The target is a thioesterase family protein.

Target sequence: MIDFTALMDTITVSGETCSVTATEDWLQGRTIYGGLSAAFCLESVARQFGELPPLRSAQFGFVGPATGTVTIKPAVLRKGKSTIFVGVDLFGEAGLATRATLCYATARPSAAAYSSLAAPAVPEPDTCPPFFRKIPGLNFIQHFEGRFAGGSPPFSQSQQPNFSIWLRHQDEAKPASIAALVALTDAPPPAALVLFERPGPMSTMTWTIDLLTDRPETRDGWWLLQTKAENVVGGYSSQSTTLWNADRQPVLVSRQNVAVFM

Starting minibinder sequence: DDDDELKKLYRELLELIEEFIELRKKKKAKGNDGDDDDEDDNIWAYLASLSFSKSGPDDFEDEDDFAKNFKAKDLMELIELIQELLRRLR

The two are predicted to dock like this:
């Protein structure tokens, strides 16, 4: 057992390469939990390059399984006046597992501000029922607390395939770094499971994230997540996710494309 | 042979989950509109453990290949957990 913060501290840097081994408590089945692999990419960039402007966008391809000790190779793709693009390749025992493209950029003045990202009306976390439990094969889930805040649960066959969850790290440090949020945001199951009456294989192929604040912050470690399966056809689900802090300020939006084998 | 054992365990788990789902439907259909949601009904979390990973569709030829994402020990523990849940409902 190793908390998220302590695990990030075990990343070693050697030249242009970072290295880390996820402990068994962070596995999803036989592979590293995908949210952790994405977090390793982000933390490695921070370790390698130090002072960067805020992250604005991240794009992850889950090219293959991530197993064993991983080797992470961040590289500057382009460095401009206000914008830095960084590519990251993460290698497991079977080769390239995760490829990321990250865009860091300084804030710019703007004549307009706008948001249509109102949080759903949900109860406070302490009144919501537990959502996550320690389960054989989902070892990583023990690192997070999740409470069901509303919507349609998996396997309900509802035609509104969306749900909301209060999420936080069990890590008492209550980390709020970008890497910690990315690790957290992947923890819920795909929203497409709402449409089905039974389990079946699903696998995320790609994950795109837009950061909506330079410095995420919250109360008591709580973040509100809502995920929606916006299209499910031909063996693929496109789903959107929004994350708010405890004060219902939007923090990130994301999209996953999920292969469905049912 | 080890792949065959994993596929057998995975199929057994899916059959038990299907039985559990059907039994819950029957209890709901009997008009149990009293709030029994404090039952340990985190079954969806068990079911989700069978449902997702990170890789492309070419890593699996069919549903049974998904069994290779698991350790046999984990599948056996999941089977025992679902069997216990079934006993509570029966």
């Amino acid at each position: 057992m190793i908390d998220f913060t302590a695990l990030m501290d075990t990343i070693t840097v050697s030249g242009e390469t970072c290295s880390v081994t996820a402990t068994e408590d962070w596995l999803q089945g036989r592979t590293i939990y995908g949210g952790l692999s994405a977090a390793f990419c982000l933390e490695s960039v921070a370790r390698q390059f130090g002072e960067l402007p805020p992250l604005r966008s991240a794009q992850f391809g889950f090219v293959g399984p991530a197993t064993g000790t991983v080797t992470i190779k961040p590289a500057v793709l382009r460095k401009g006046k206000s914008t830095i693009f960084v590519g990251v390749d993460l290698f497991g025992e079977a080769g390239l597992a995760t490829r990321a493209t990250l865009c860091y950029a300084t804030a710019r003045p703007s004549a307009a501000a706008y948001s249509s990202l109102a949080a759903p009306a949900v109860p406070e976390p302490d009144t919501c029922p537990p959502f996550f439990r320690k389960i054989p094969g989902l070892n990583f889930i023990q690192h997070f607390e999740g409470r069901f805040a509303g919507g349609s649960p998996p396997f309900s066959q509802s035609q509104q395939p969306n749900f909301s969850i209060w999420l936080r790290h069990q890590d008492e440090a209550k980390p709020a770094s970008i890497a910690a949020l990315v690790a957290l945001t992947d923890a819920p199951p795909p929203a497409a499971l709402v449409l089905f009456e039974r389990p079946g294989p699903m696998s995320t192929m790609t994950w795109t994230i837009d950061l909506l604040t330079d410095r995420p912050e919250t109360r008591d470690g709580w973040w509100l997540l809502q995920t929606k399966a916006e299209n499910v056809v031909g063996g693929y689900s496109s789903q959107s996710t929004t994350l708010w802090n405890a004060d219902r300020q939007p923090v990130l939006v994301s999209r996953q494309n999920v292969a469905v084998f049912m | 042979d080890d792949d065959d054992e994993l596929k057998k365990l995975y199929r057994e788990l899916l059959e038990l989950i299907e039985e559990f789902i059907e039994l819950r439907k029957k209890k709901k259909a009997k008009g149990n509109d009293g709030d029994d949601d404090d039952e340990d009904d985190n079954i969806w979390a068990y079911l989700a453990s069978l449902s997702f990973s990170k890789s492309g569709p070419d890593d699996f030829e069919d549903e049974d290949d998904f069994a290779k994402n698991f350790k046999a020990k984990d599948l056996m523990e999941l089977i025992e957990l679902i069997q216990e849940l079934l006993r509570r409902l029966r």

Nothing here is measured: all structures and effects on binding are computed predictions.

Binder Leu47, Ser49 and Leu78 rest on target Phe155, Leu138 and Pro136 respectively, while binder Leu14 has no lasting contact. Does L14P/L47I/S49Y/L78Y favour binding or disfavour it? It is predicted to disfavour it strongly, so the starting design remains the current lead. No reliable bound arrangement emerges. Proline may disrupt the first helix, but the changes cannot be judged separately.

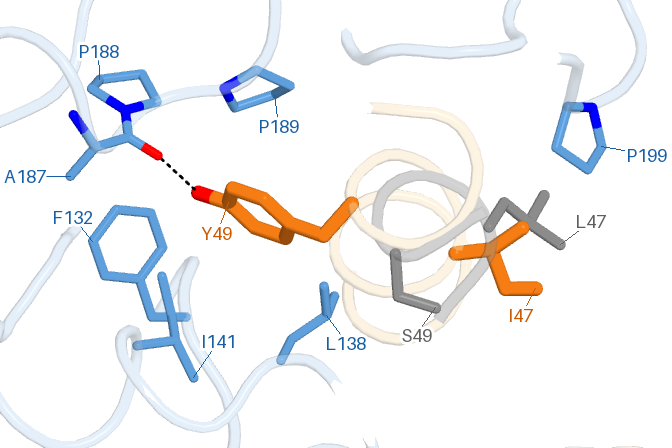
S49Y and L47I near target Leu138, Pro189 and Pro199, with old side chains gray, new ones orange and target residues blue. Only one of the repeated predictions is pictured each time, with dashes for its possible hydrogen bonds; the text goes by what most predictions agree on, which may be fewer bonds.

What does A45I/S51F/F52H/S53V do to binding? Binder Ala45 grazes target Phe131, Ser51 meets target Leu193, Phe52 lies on target Pro190 and Met202, and Ser53 hydrogen-bonds to target Ser203. Predicted binding improves, and this becomes the current lead. Ile45 packs against target Phe131 and Pro189, Phe51 covers target Pro199 and Gly200, and His52 adds a hydrogen bond to target Thr204. Val53, well suited to a strand, keeps the backbone pairing with target Met202 and Thr204. Fuller nonpolar packing and the new bond may both help.

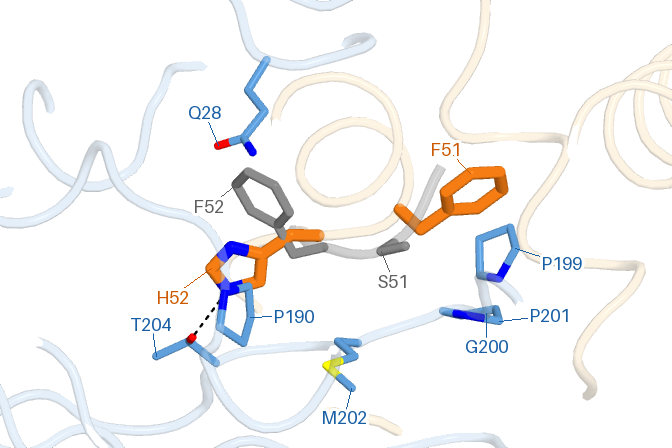
F52H and S51F beside target Pro190, Pro199, Met202 and Thr204.

Is the Y10F/I21F/F51I/K68R variant a better binder than the current lead? The old residues touch target Pro201 (faintly), Phe155, Pro199 and Arg30 respectively. No, it is predicted to be poorer and is dropped. Binder Phe21 and Ile51 reach more target surface, but binder Ala48 leaves target Pro154 and Pro189. Added contacts in one place may cost fit in another.

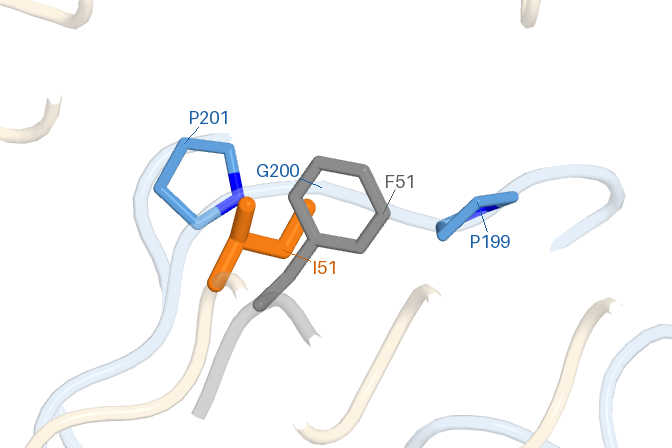
F51I beside target Pro199, Gly200 and Pro201.

Binder Lys25 hydrogen-bonds to target Gln157, Ile45 and Phe51 cover target Phe131 and Pro199, and Lys54 forms a salt bridge with target Asp186. Does K25H/I45M/F51V/K54E help or hinder? It hinders modelled binding, and the current lead stays. His25 loses steady contact, and Glu54 puts a negative charge near target Asp186. Repulsion is plausible, though not isolated as the cause.

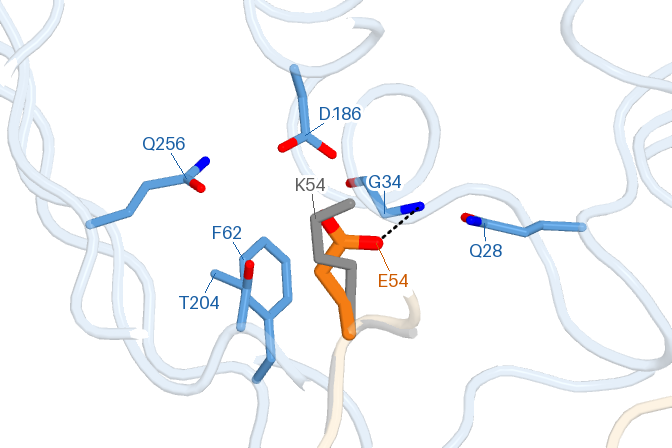
K54E among target Gly34, Phe62, Asp186 and Thr204.

How does W44L/Y46L/L50W/F70D affect binding? Binder Trp44 touches target Phe155, Tyr46 hydrogen-bonds to the target backbone from Phe131 to Arg133, Leu50 lies against target Ile135, Gly137 and Leu138, and Phe70's backbone bonds to target Arg30. The prediction hardly moves, and nothing is kept. Leu46 trades hydrogen bonds for nonpolar contact with target Leu138 and Ile141, perhaps an even exchange. Asp70 retains the backbone bond, which needs no particular side chain.

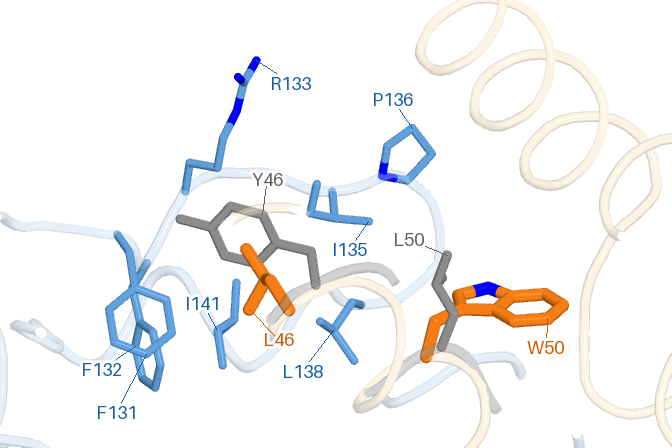
Y46L and L50W near target Phe131, Arg133, Ile135 and Leu138.

Binder Ile21 touches target Phe155, and Asp74 meets target Pro136 and Gly137. Would I21F/D74S outdo the current lead? No, their predicted binding is on par, so the lead stays. Phe21 extends over target Glu197, Arg198 and Pro199, but binder Glu18 stops packing against that arginine and Lys25 loses its bond to target Gln157. Gains and losses may cancel.

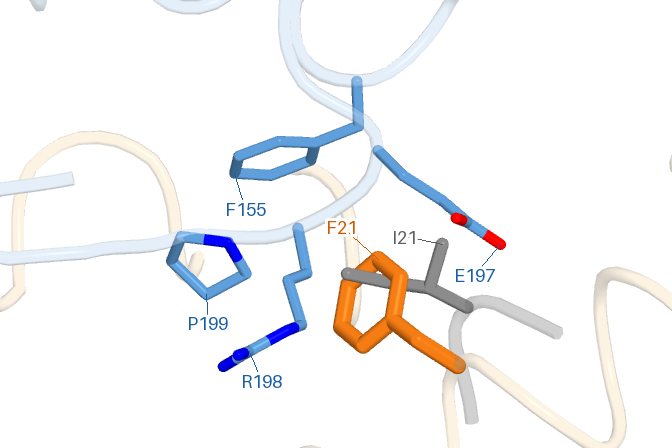
I21F beside target Phe155, Glu197, Arg198 and Pro199.

Does W44Y/Y46Q favour binding or disfavour it, given that binder Trp44 rests on target Phe155 and Tyr46 lines the target loop from Phe131 to Ile135? It favours predicted binding and becomes the current lead. Tyr44 contacts both Pro154 and Phe155 of the target, while Gln46 hydrogen-bonds to the backbone of target Phe131 and Arg133. A flexible amide may satisfy this loop with less bulk, although either change could supply the gain.

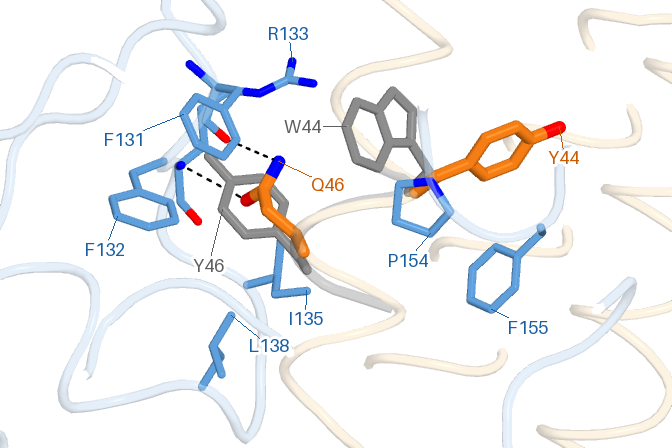
Y46Q and W44Y with target Phe131, Arg133, Pro154 and Phe155.

Binder Phe51 covers target Pro199, Lys54 pairs with target Asp186, Asn69 bonds to target Arg30, and Leu81 brushes target Ile135. What would you expect from F51M/K54D/N69L/L81I? Computed binding is about the same, and the variant is set aside. Met51 preserves the ring's contacts. Asp54 sits near the like-charged target Asp186 but bonds to the backbone of target Gly34, so the salt bridge appears dispensable in this combination.

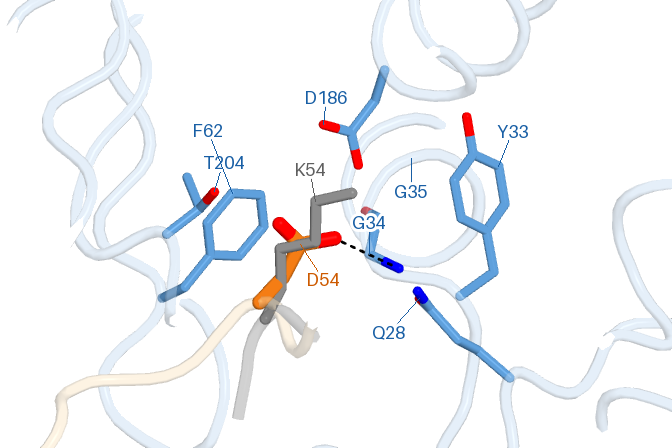
K54D among target Gln28, Gly34, Phe62 and Asp186.

Is S49R/L78Y an improvement, where binder Ser49 touches target Leu138 and Leu78 touches target Pro136? No, predicted binding is poorer, and neither change is kept. Arg49 gains a salt bridge to target Asp186, and Tyr78 bonds to the backbone of target Pro136. However, binder Leu50 leaves target Ile135 and Gly137, and Gln46 loses its bond to target Arg133. The larger side chains may unsettle their neighbours.

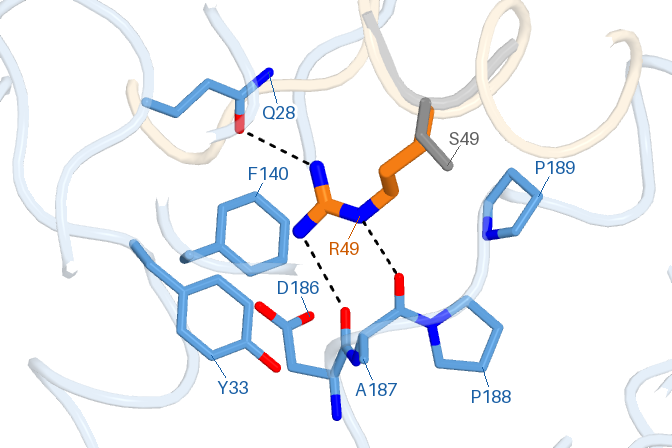
S49R near target Gln28, Phe140, Asp186 and Pro189.

Binder Phe60 nestles against target Pro201, Ser203 and Phe261, and Leu78 against target Pro136. Does F60Y/L78R strengthen binding or weaken it? It is predicted to weaken it, so the current lead holds. The binder shifts, and Tyr60 only skims target Ser203, although Arg78 bonds to the backbone of target Pro136. These largely nonpolar patches may suit the more polar replacements less well.

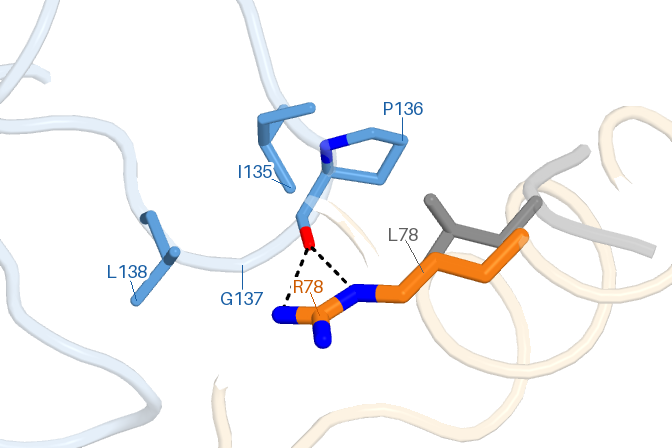
L78R beside target Ile135, Pro136, Gly137 and Leu138.

Which way does E18I/A48Y/S49T/K54N move binding? Binder Glu18 and Lys54 form salt bridges with target Arg198 and Asp186, Ala48 fits against target Pro154, Phe155 and Pro189, and Ser49 meets target Leu138. Modelled binding worsens, and the variant is discarded. Both bridges disappear, though Asn54 hydrogen-bonds to target Asp186, and Tyr48 spreads toward target Leu193 and Pro199. Lost charge pairing or added bulk could be responsible.

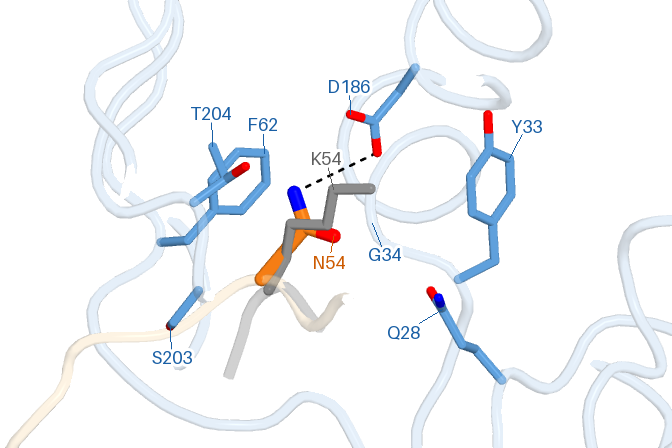
K54N among target Gly34, Phe62, Asp186 and Thr204.

Binder Ile17, Phe66 and Glu77 touch target Pro199, Pro201 and Pro136 respectively, while Ile45 sits among target Phe131, Phe148, Pro154 and Pro189. Does I17V/I45L/F66I/E77K bind better than the current lead? No, the predictions are level, and the lead is unchanged. Leu45 settles against target Pro154 and Phe155, and the others keep their proline partners, suggesting some tolerance of side-chain shape.

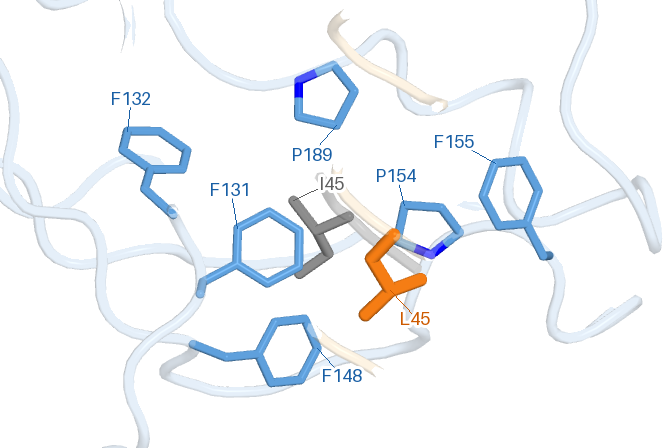
I45L among target Phe131, Phe148, Pro154 and Phe155.

With binder Ile45 in that same hydrophobic patch and Val53 against target Ser203, does I45V/V53I favour binding or disfavour it? It disfavours predicted binding and is dropped. Ile53 keeps the strand pairing, but Val45 no longer reaches target Phe148 or Pro154. Valine may be too short to fill the patch, though its effect is not isolated.

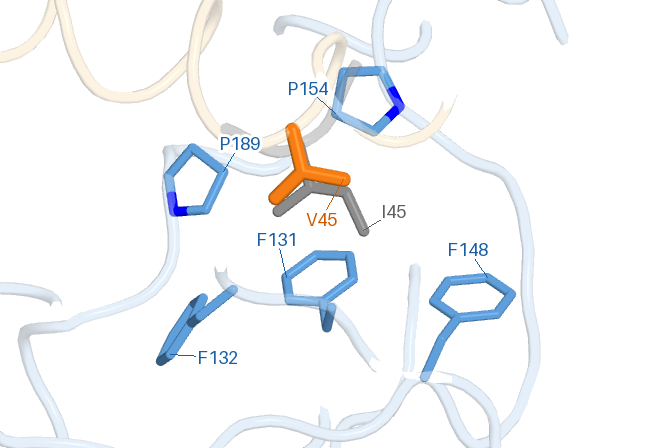
I45V among target Phe131, Phe148, Pro154 and Pro189.

Binder Gln46 bonds to the backbone of target Phe131 and Arg133, and Phe51 covers target Pro199 and Gly200. What follows from Q46I/F51Y? Computed binding declines, and the current lead stands. Tyr51 keeps the same partners, whereas Ile46 offers packing without hydrogen bonds. The variant containing Leu46 tolerates a similar loss, so isoleucine's branching or tyrosine's hydroxyl may also matter.

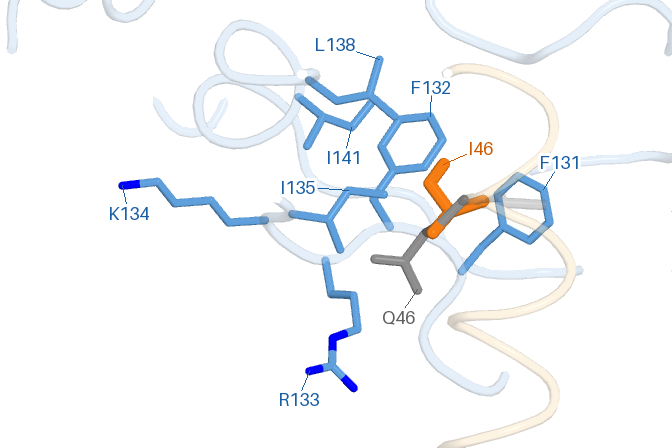
Q46I beside target Phe131, Arg133, Ile135 and Ile141.

Is E63P/N69F better than the current lead, in which binder Glu63 pairs with target Arg198 and Asn69 bonds to target Arg30? No, it is predicted to bind comparably and is not adopted. Pro63 gives up the salt bridge, while Phe69 lies against target Thr31 and Pro65 and bonds to target Arg30 through its backbone. The new packing may offset the loss.

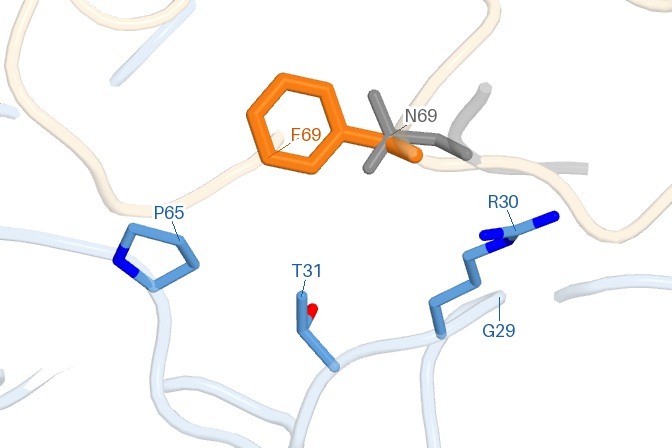
N69F near target Arg30, Thr31 and Pro65.

Binder His52 hydrogen-bonds to target Thr204, while Ser55, Lys68 and Leu78 lie by target Pro65, Arg30 and Pro136 respectively. Does H52I/S55G/K68N/L78K help or hurt? It hurts predicted binding and is left behind. The binder repositions, Ile52 loses the bond to target Thr204 and its packing with target Met202, and Lys78 leaves target Pro136. These losses may outweigh removing a positive charge beside target Arg30.

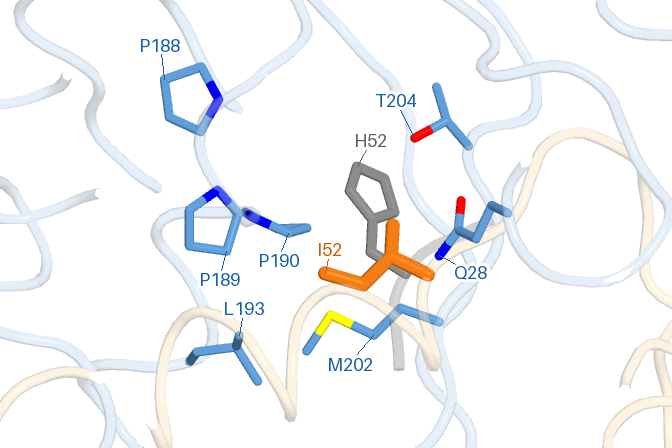
H52I among target Pro189, Pro190, Met202 and Thr204.

What is the effect of N42M/A48G? Binder Asn42 bonds to the backbone of target Pro130 and touches target Phe131, while Ala48 meets target Pro154, Phe155 and Pro189. Predicted binding improves, making this the current lead. Met42 stretches across target Pro129, Phe131 and Phe148, and Gly48 makes only glancing contacts. Methionine's flexible nonpolar chain plausibly suits these rings, and glycine may let the helix settle, but neither earns sole credit.

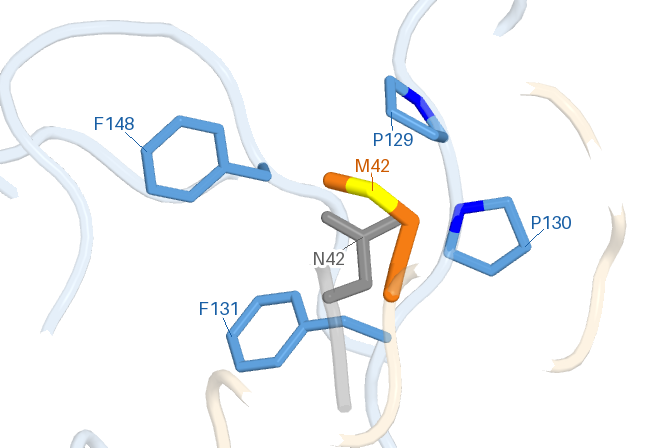
N42M beside target Pro129, Pro130, Phe131 and Phe148.

That variant is the best overall. It carries N42M/W44Y/A45I/Y46Q/A48G/S51F/F52H/S53V and is predicted to bind far better than the start, with a confidently modelled interface.

Final sequence: DDDDELKKLYRELLELIEEFIELRKKKKAKGNDGDDDDEDDMIYIQLGSLFHVKSGPDDFEDEDDFAKNFKAKDLMELIELIQELLRRLR

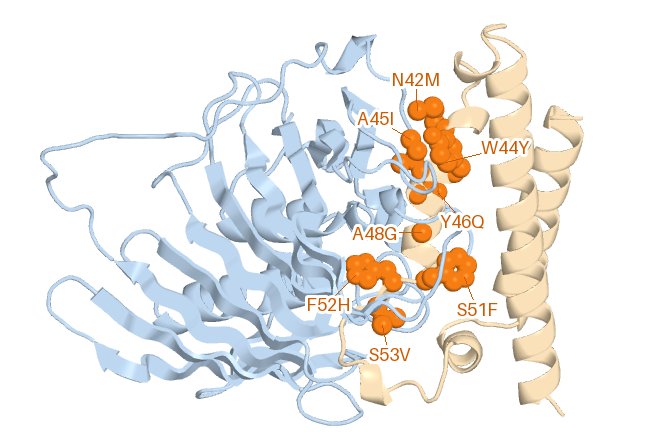
The whole final complex, with the target pale blue, the binder pale orange and side chains that differ from the start as orange spheres.

The predictions favour a binder whose residues 51 to 55 pair backbone to backbone with target Met202 to Thr204. Along that stretch they favour Phe51 over target Pro199, a hydrogen-bonding His52, a compact Val53 and Lys54 near target Asp186, although Met51 and Asp54 are tolerated in one combination. On the preceding helix, they favour nonpolar Met42 and Ile45 against target Phe131 and Phe148, aromatic Tyr44 by target Pro153, polar Gln46 toward the backbone of target Arg133, and small residues at 48 and 49. Binder Phe60 and Leu78 add nonpolar contact with target Phe261 and Pro136.

The predictions argue against proline within the first helix, enlarging binder residues 48 or 49, shortening Ile45, and making positions 60 or 78 more polar. Because every variant combines changes, these preferences are inferences, and extra contacts alone do not ensure better predicted binding.